# Shaping a minibinder against prefoldin subunit 6

The target was prefoldin subunit 6 from Kickxellaceae: MAEKRQALEKVTMALQELRKEQATLVSNHQKLDSQLQENEIVEKEFKHLKDNARIYKLIGPVLVPQEKAEATTNVQKRLEYIRDELKRVDARLKKLSEDQQTTSMDAYKLQMELQNASTSASA

The starting design was a 72-residue minibinder: GVIVFVPVPRRSAERAVRFLRERGYRPAPPDLGDDGDPDIVYLVLIAEDEEEAEEQIRLLKEFLERLAAEEQ

Backbone model:
């Protein structure tokens, strides 16, 4: 009786922590998705650049001309980073969903065992 | 048109993007590249010409200086 009640409390606390982490990851996913959309706009702008477009890097007070190939690579690296982070968050959300399902089942079973034990003692 | 990569402190980058966007510009989020300093990232400014690019840089520098003063 007391051991099962303590186990239920631990599982319930674990479930609460999983839901809390999930909420954080959903928020992070929304931020990353917004960043992805903004960077896709920039990539579209780079694709529409004419050959005479001017690309600079600010070094101290000076605008230093940059080659288009290098600038394109940097934008693509940024998109790849954001997409990779989204993949990581999606994978963690999937794992958390699986863990929540398992933990919820454990809590349900413990609650039923406690309910049955209480009912038997009352009878 | 003109594109400029501008170095900004990593922790100020999101606020810098928001600041410029509120003023009607469309900067890109910070570049992942560094110049040997992990606390610096490069913001991408998009402008019609060098005059507009320099105006965005001026506004950005003033904003970043204000942020640095607030953190002291």
């Amino acid at each position: 009786m007391a051991e099962k009640r303590q186990a239920l409390e631990k599982v319930t606390m674990a479930l609460q922590e999983l839901r809390k982490e999930q909420a954080t990851l959903v928020s992070n996913h929304q931020k990353l998705d917004s960043q992805l959309q903004e960077n896709e706009i920039v990539e579209k702008e780079f694709k529409h650049l004419k050959d005479n477009a001017r690309i600079y890097k600010l070094i101290g007070p000076v605008l230093v001309p940059q080659e288009k190939a290098e600038a394109t690579t940097n934008v693509q690296k940024r998109l790849e980073y954001i997409r990779d982070e989204l993949k990581r968050v999606d994978a963690r959300l999937k794992k958390l969903s699986e863990d929540q399902q398992t933990t919820s089942m454990d809590a349900y079973k413990l609650q039923m065992e406690l309910q049955n034990a209480s009912t038997s003692a009352s009878a | 048109g003109v594109i400029v990569f501008v170095p900004v402190p990593r922790r100020s980058a999101e606020r810098a993007v928001r600041f410029l966007r509120e003023r009607g510009y469309r900067p890109a989020p910070p570049d992942l590249g560094d110049d040997g300093d992990p606390d610096i990232v490069y913001l991408v400014l998009i402008a019609e010409d060098e005059e507009e690019a320099e105006e965005q840089i001026r506004l950005l520098k003033e904003f970043l200086e204000r942020l640095a003063a607030e953190e002291q």

The site had two parts. The binder's first strand paired with the backbone of target R54, Y56 and L58, placing binder I3 and F5 against hydrophobic target F46 and I55. Its second strand and the following loop lay across a more polar, helical surface bearing target E38, N39, V42 and R78.

All structures and binding changes were predicted by computation, and none was measured. Each trial mutated the best design so far, called the working design.

## Trial 1

The binder bearing G1→W + V4→W + D31→W was predicted to engage the target far less tightly than the starting design. Originally, G1 hydrogen-bonded to the backbone of target R54, V4 lay against target Y56, and loop residue D31 against target R78. The variant could not be placed reliably, so no single tryptophan could be blamed. It was discarded.

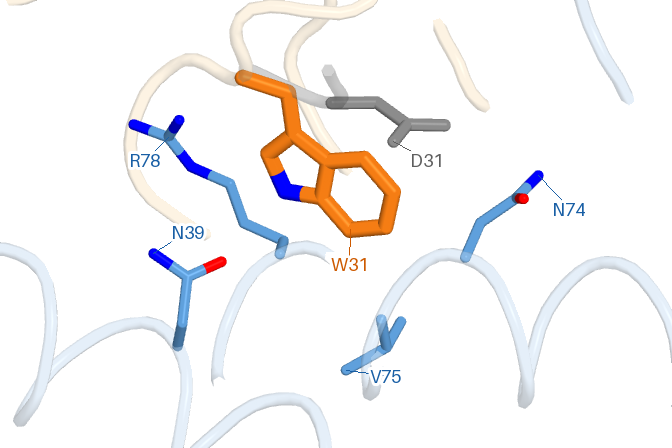
D31→W near target N39, N74, V75 and R78, with the old side chain gray, the new one orange and target residues blue. The close-ups each come from a single predicted structure, whose polar contacts are dashed; only those that persist from model to model count as bonds in the text.

## Trial 2

When I3→V + E48→N was introduced, predicted binding was essentially unchanged. The smaller valine preserved the strand pairing and the packing against target F46, L49 and I55, while loop position 48 gave up only a marginal contact with target R54. Binder R26 gained a salt bridge to target E45. Neither mutation was kept.

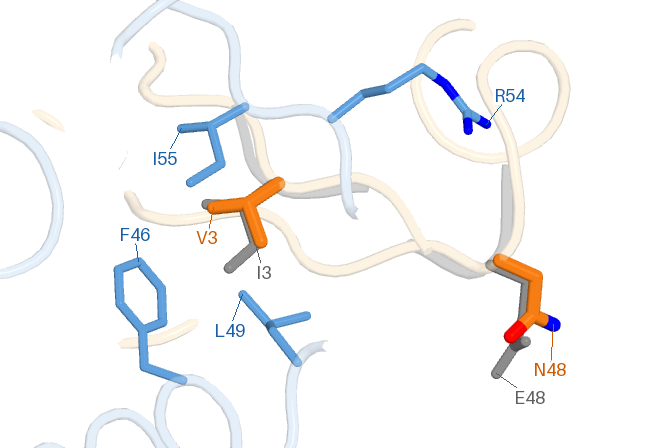
I3→V + E48→N with target F46, L49, R54 and I55.

## Trial 3

V2→P, in the first strand, had a neutral influence on predicted binding. Proline rested against target R54 and Y56 as valine had, although neighbouring G1 lost its backbone hydrogen bond to target R54. The starting design was retained.

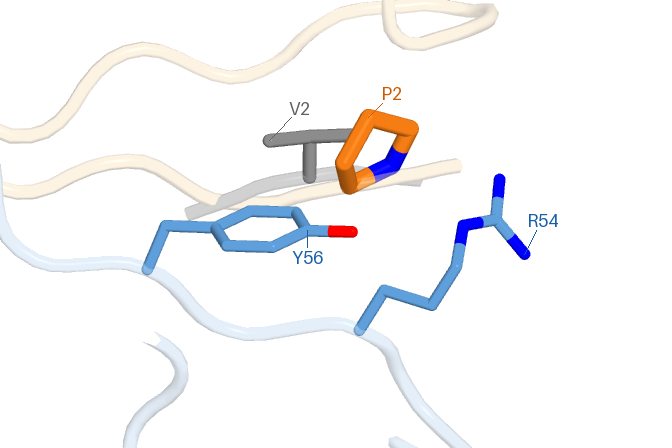
V2→P beside target R54 and Y56.

## Trial 4

Variant P30→F showed a gain in computed affinity. Proline, in the second strand, had offered a backbone hydrogen bond to target R78; phenylalanine instead packed against target V75 and R78. The ring probably helped by covering the valine and the nonpolar stem of the arginine. This variant became the working design.

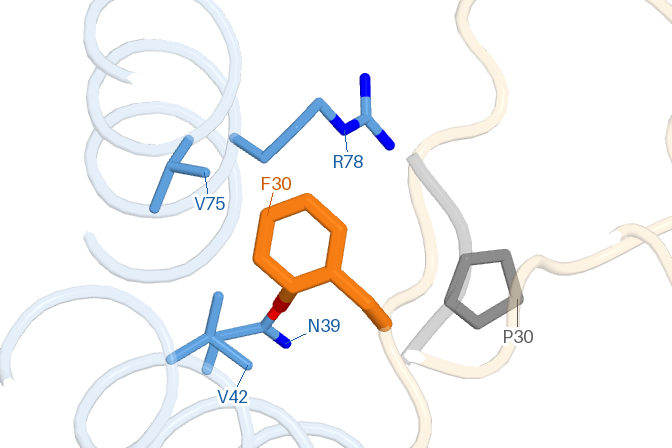
P30→F among target N39, V42, V75 and R78.

## Trial 5

Following the loop mutations R26→D + D31→E, the binder was expected to bind as strongly as before. The longer E31 replaced a backbone hydrogen bond to target R78 with a salt bridge and also reached target Q35. However, D26 lost the salt bridge that R26 now made with target E45. These effects may have cancelled, and the pair was dropped.

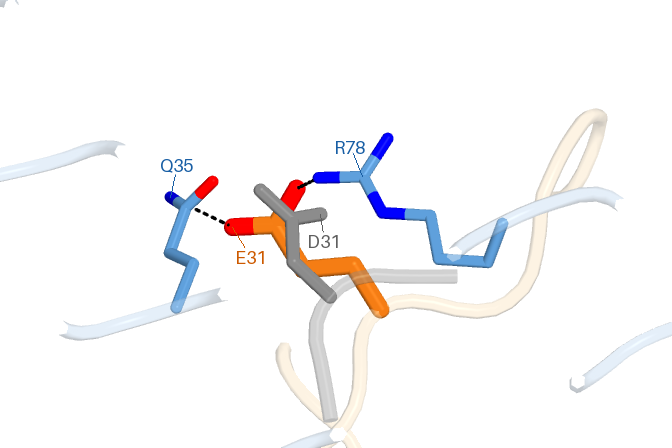
D31→E with target Q35 and R78.

## Trial 6

Introducing F30→G + L32→F gave no shift in predicted binding. Glycine gave up the packing against target V75 and R78, but loop residue F32 covered both, plus target N39, where leucine had met only R78. One ring apparently stood in for the other. The working design was unchanged.

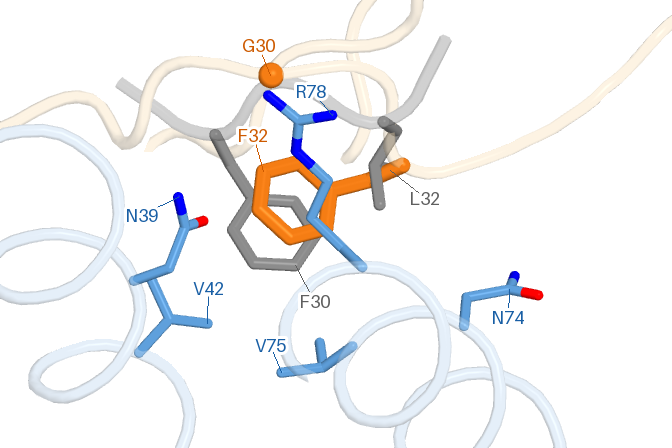
F30→G + L32→F near target N39, V42, V75 and R78.

## Trial 7

The binder bearing G33→D + V44→E was predicted to engage the target less tightly than the working design. Loop position 33 made no lasting contact in either form. In the third strand, V44 had packed against target V42, which glutamate only grazed; a charge plausibly suited this nonpolar spot poorly. Binder R21 also lost its salt bridge to target E38, and F30 its contact with target V75. The variant was rejected.

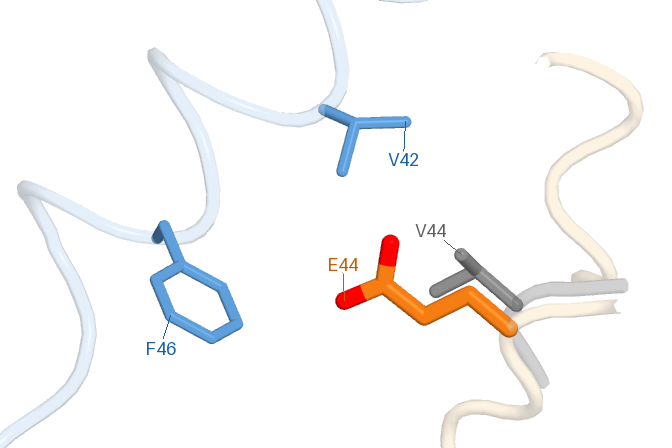
V44→E beside target V42 and F46.

## Trial 8

When I3→V + P29→I + I46→F was introduced, predicted binding improved. In the third strand, binder I46 had touched target E45, whereas the larger phenylalanine also reached target F46. V3 added contact with target I55, and I29 made a backbone hydrogen bond to target E38, where proline had simply packed. The aromatic pairing may have helped, but its share was not isolated. All three mutations were carried forward.

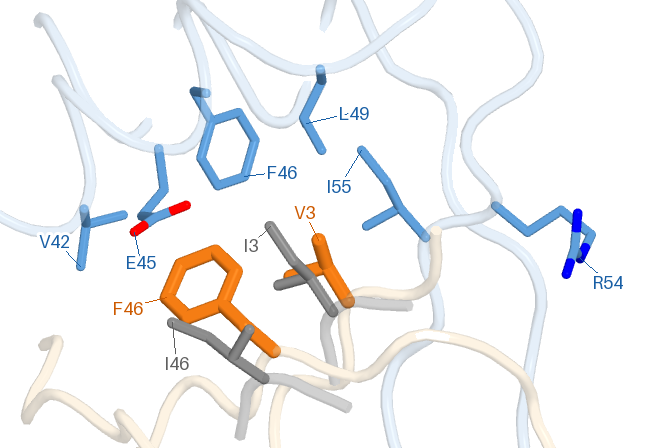
I3→V + I46→F with target E45, F46, L49 and I55.

## Trial 9

Variant F30→A + Y42→F + E48→K showed a loss in computed affinity. Alanine surrendered the ring's packing against target N39, V75 and R78. Position 42 still lay against target K57, and position 48 still only brushed target R54, so the missing ring was the likeliest cause. None of these mutations was kept.

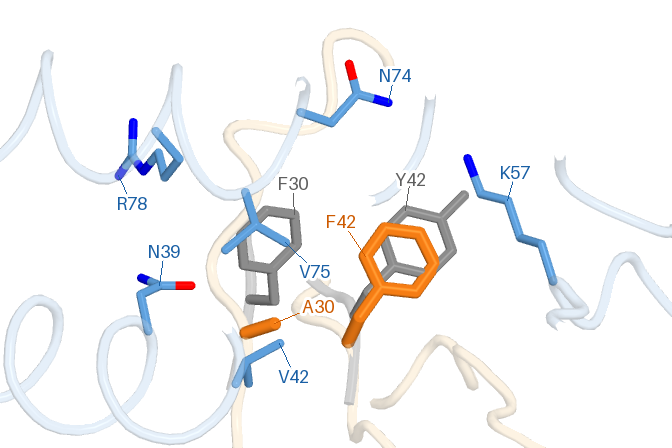
F30→A + Y42→F with target N39, K57, V75 and R78.

## Trial 10

Following D34→E, the binder was expected to bind as strongly as before. The loop aspartate had no stable partner, and the longer glutamate came only into glancing contact with target R78. The working design kept D34.

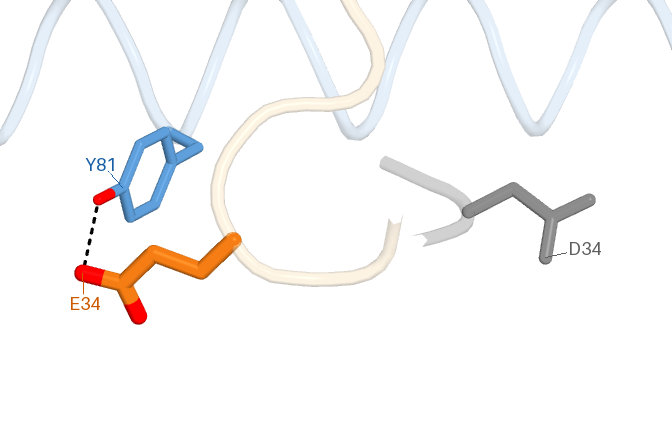
D34→E near target Y81, with the old binder overlaid on the new pose.

## Trial 11

Introducing F5→L + F30→P brought a decline in predicted binding. Leucine maintained the strand pairing and the contact with target K57 but no longer reached target F46 or I55. Proline touched target V42 and made a backbone hydrogen bond to target N39, but lost the packing against V75 and R78. Removing either ring could have been costly, and both were retained.

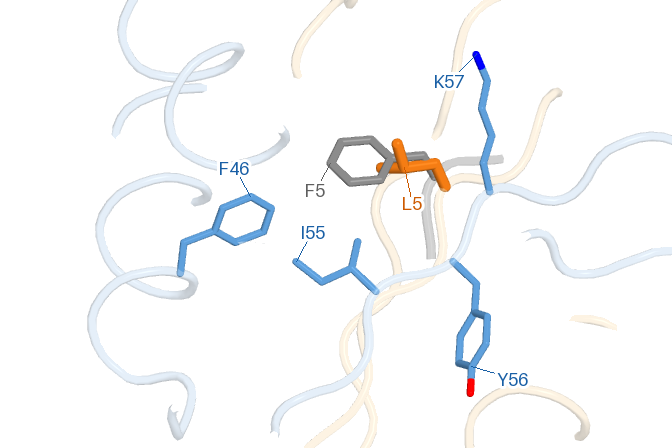
F5→L with target F46, I55, Y56 and K57.

## Trial 12

The binder bearing V2→Q + E50→T was predicted to engage the target about as tightly as the working design. Q2 touched target R54 in addition to Y56. In the second helix, T50 made just a hydrogen bond to target R54, losing glutamate's salt bridge there and its hydrogen bond to target Y56. Those interactions were perhaps dispensable, or offset by Q2. The pair was set aside.

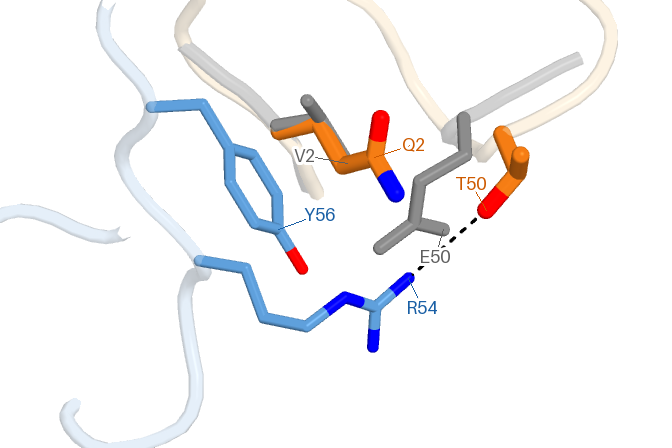
V2→Q + E50→T beside target R54 and Y56.

## Trial 13

R26→K + I57→R had a neutral influence on predicted binding. Lysine did not sustain the salt bridge to target E45. In the second helix, R57 packed against target L63, which isoleucine had hardly reached, while binder V4, V6 and E50 lost packing against target L63, L58 and Y56, respectively. The contacts did not explain why these losses were tolerated. Neither mutation was adopted.

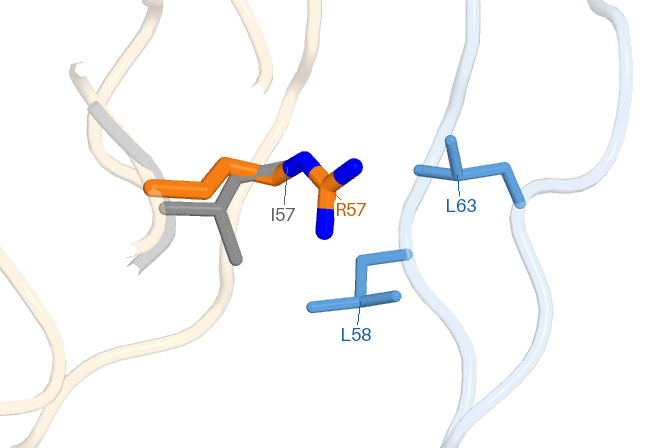
I57→R near target L58 and L63.

## Trial 14

Variant F5→H + F46→Y showed a large loss in computed affinity. Histidine hydrogen-bonded to target Q66 but lost target I55. Binder Y46 still met target E45, yet both it and binder V3 lost contact with target F46. The more polar rings probably disrupted this hydrophobic cluster, although their effects were not separated. The variant was discarded.

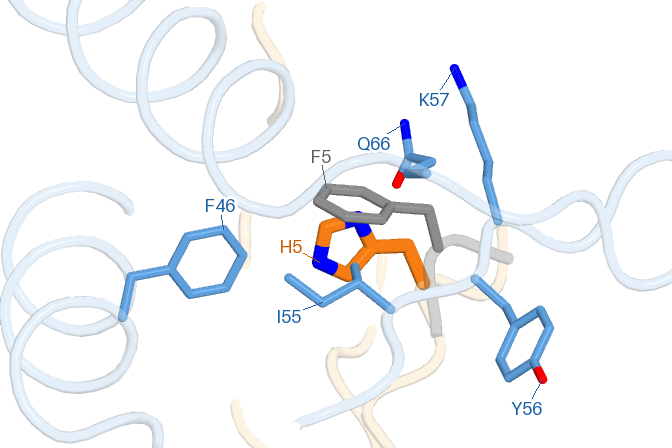
F5→H with target F46, I55, K57 and Q66.

## Trial 15

Following P27→A + Y42→P, the binder was expected to bind as strongly as before. In the second strand, A27 just grazed target E38, where proline had lacked a partner. In the third, P42 lost tyrosine's packing against target K57, suggesting that this contact was not essential. The pair was not kept.

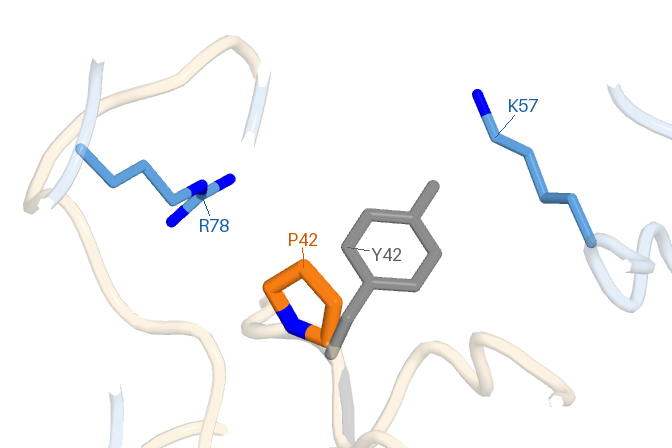
Y42→P with target K57 and R78.

## Trial 16

Introducing P27→A + L32→G gave an improvement in predicted binding. Neither original residue held a steady target contact in the working design; afterwards A27 had none and G32 only skimmed target R78. Direct contacts therefore did not explain the gain, though a more flexible backbone may have let nearby residues settle. Both mutations entered the working design.

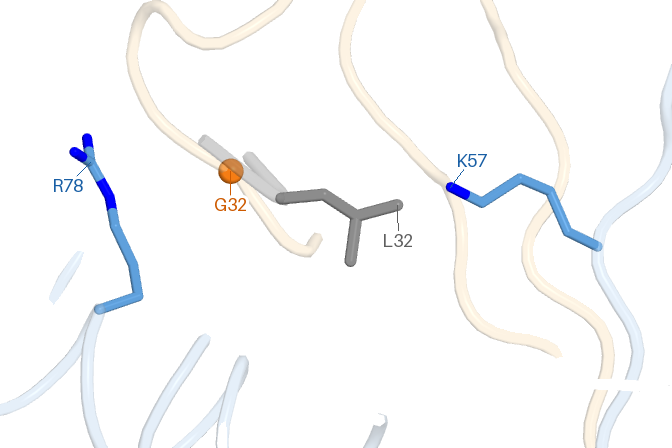
L32→G with target K57 and R78.

## Trial 17

The binder bearing the reversion V3→I was predicted to engage the target about as tightly as the working design. Both side chains packed against target F46, L49 and I55, echoing Trial 2. Binder F46 lost contact with target F46, suggesting that this ring pairing was not indispensable. V3 stayed.

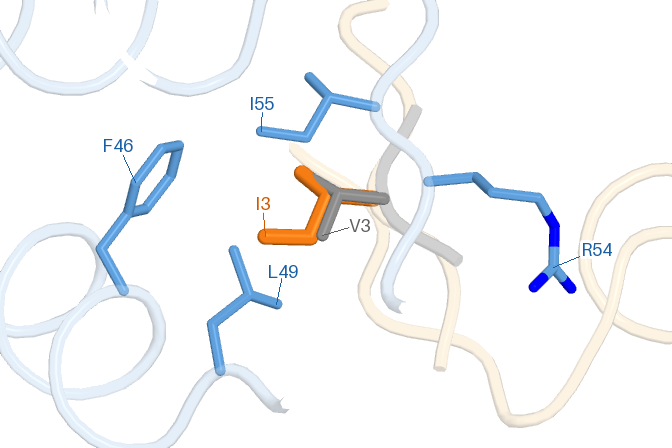
V3→I among target F46, L49, R54 and I55.

## What the target wants from a binder

The best design carried I3→V + P27→A + P29→I + P30→F + L32→G + I46→F. Its interface was modelled with confidence, and its predicted binding was far better than that of the starting design.

Final sequence: GVVVFVPVPRRSAERAVRFLRERGYRAAIFDGGDDGDPDIVYLVLFAEDEEEAEEQIRLLKEFLERLAAEEQ

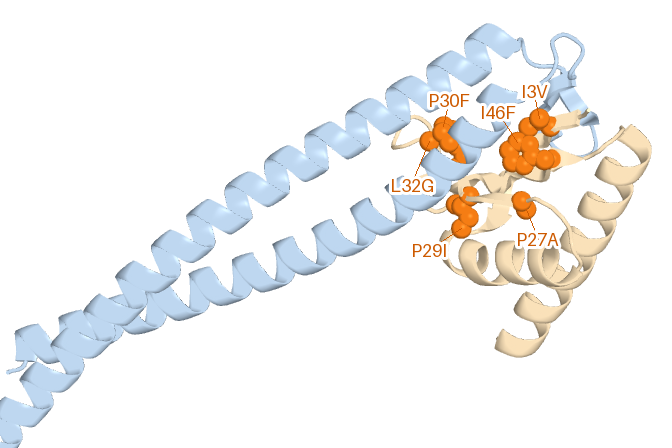
The final complex, with the target pale blue, the binder pale orange and mutated side chains as orange spheres.

The predictions favored a binder whose first strand paired with target R54, Y56 and L58, and whose nonpolar side chains gathered around target V42, F46 and I55. On the binder, that meant valine or isoleucine at 3, phenylalanine at 5 and 46, and valine at 44. They also favored an aromatic ring against target V75 and R78, supplied by F30 or, in one variant, F32. Alongside F30, the small residues A27 and G32 were favored as a pair.

Polar contacts from binder positions 26, 31 and 50 appeared more negotiable. The changes to avoid, each inferred from combined mutations, were a charge at 44, polar rings at 5 and 46, a smaller side chain at 5, removal of the ring at 30 without a substitute, and simultaneous tryptophans at 1, 4 and 31.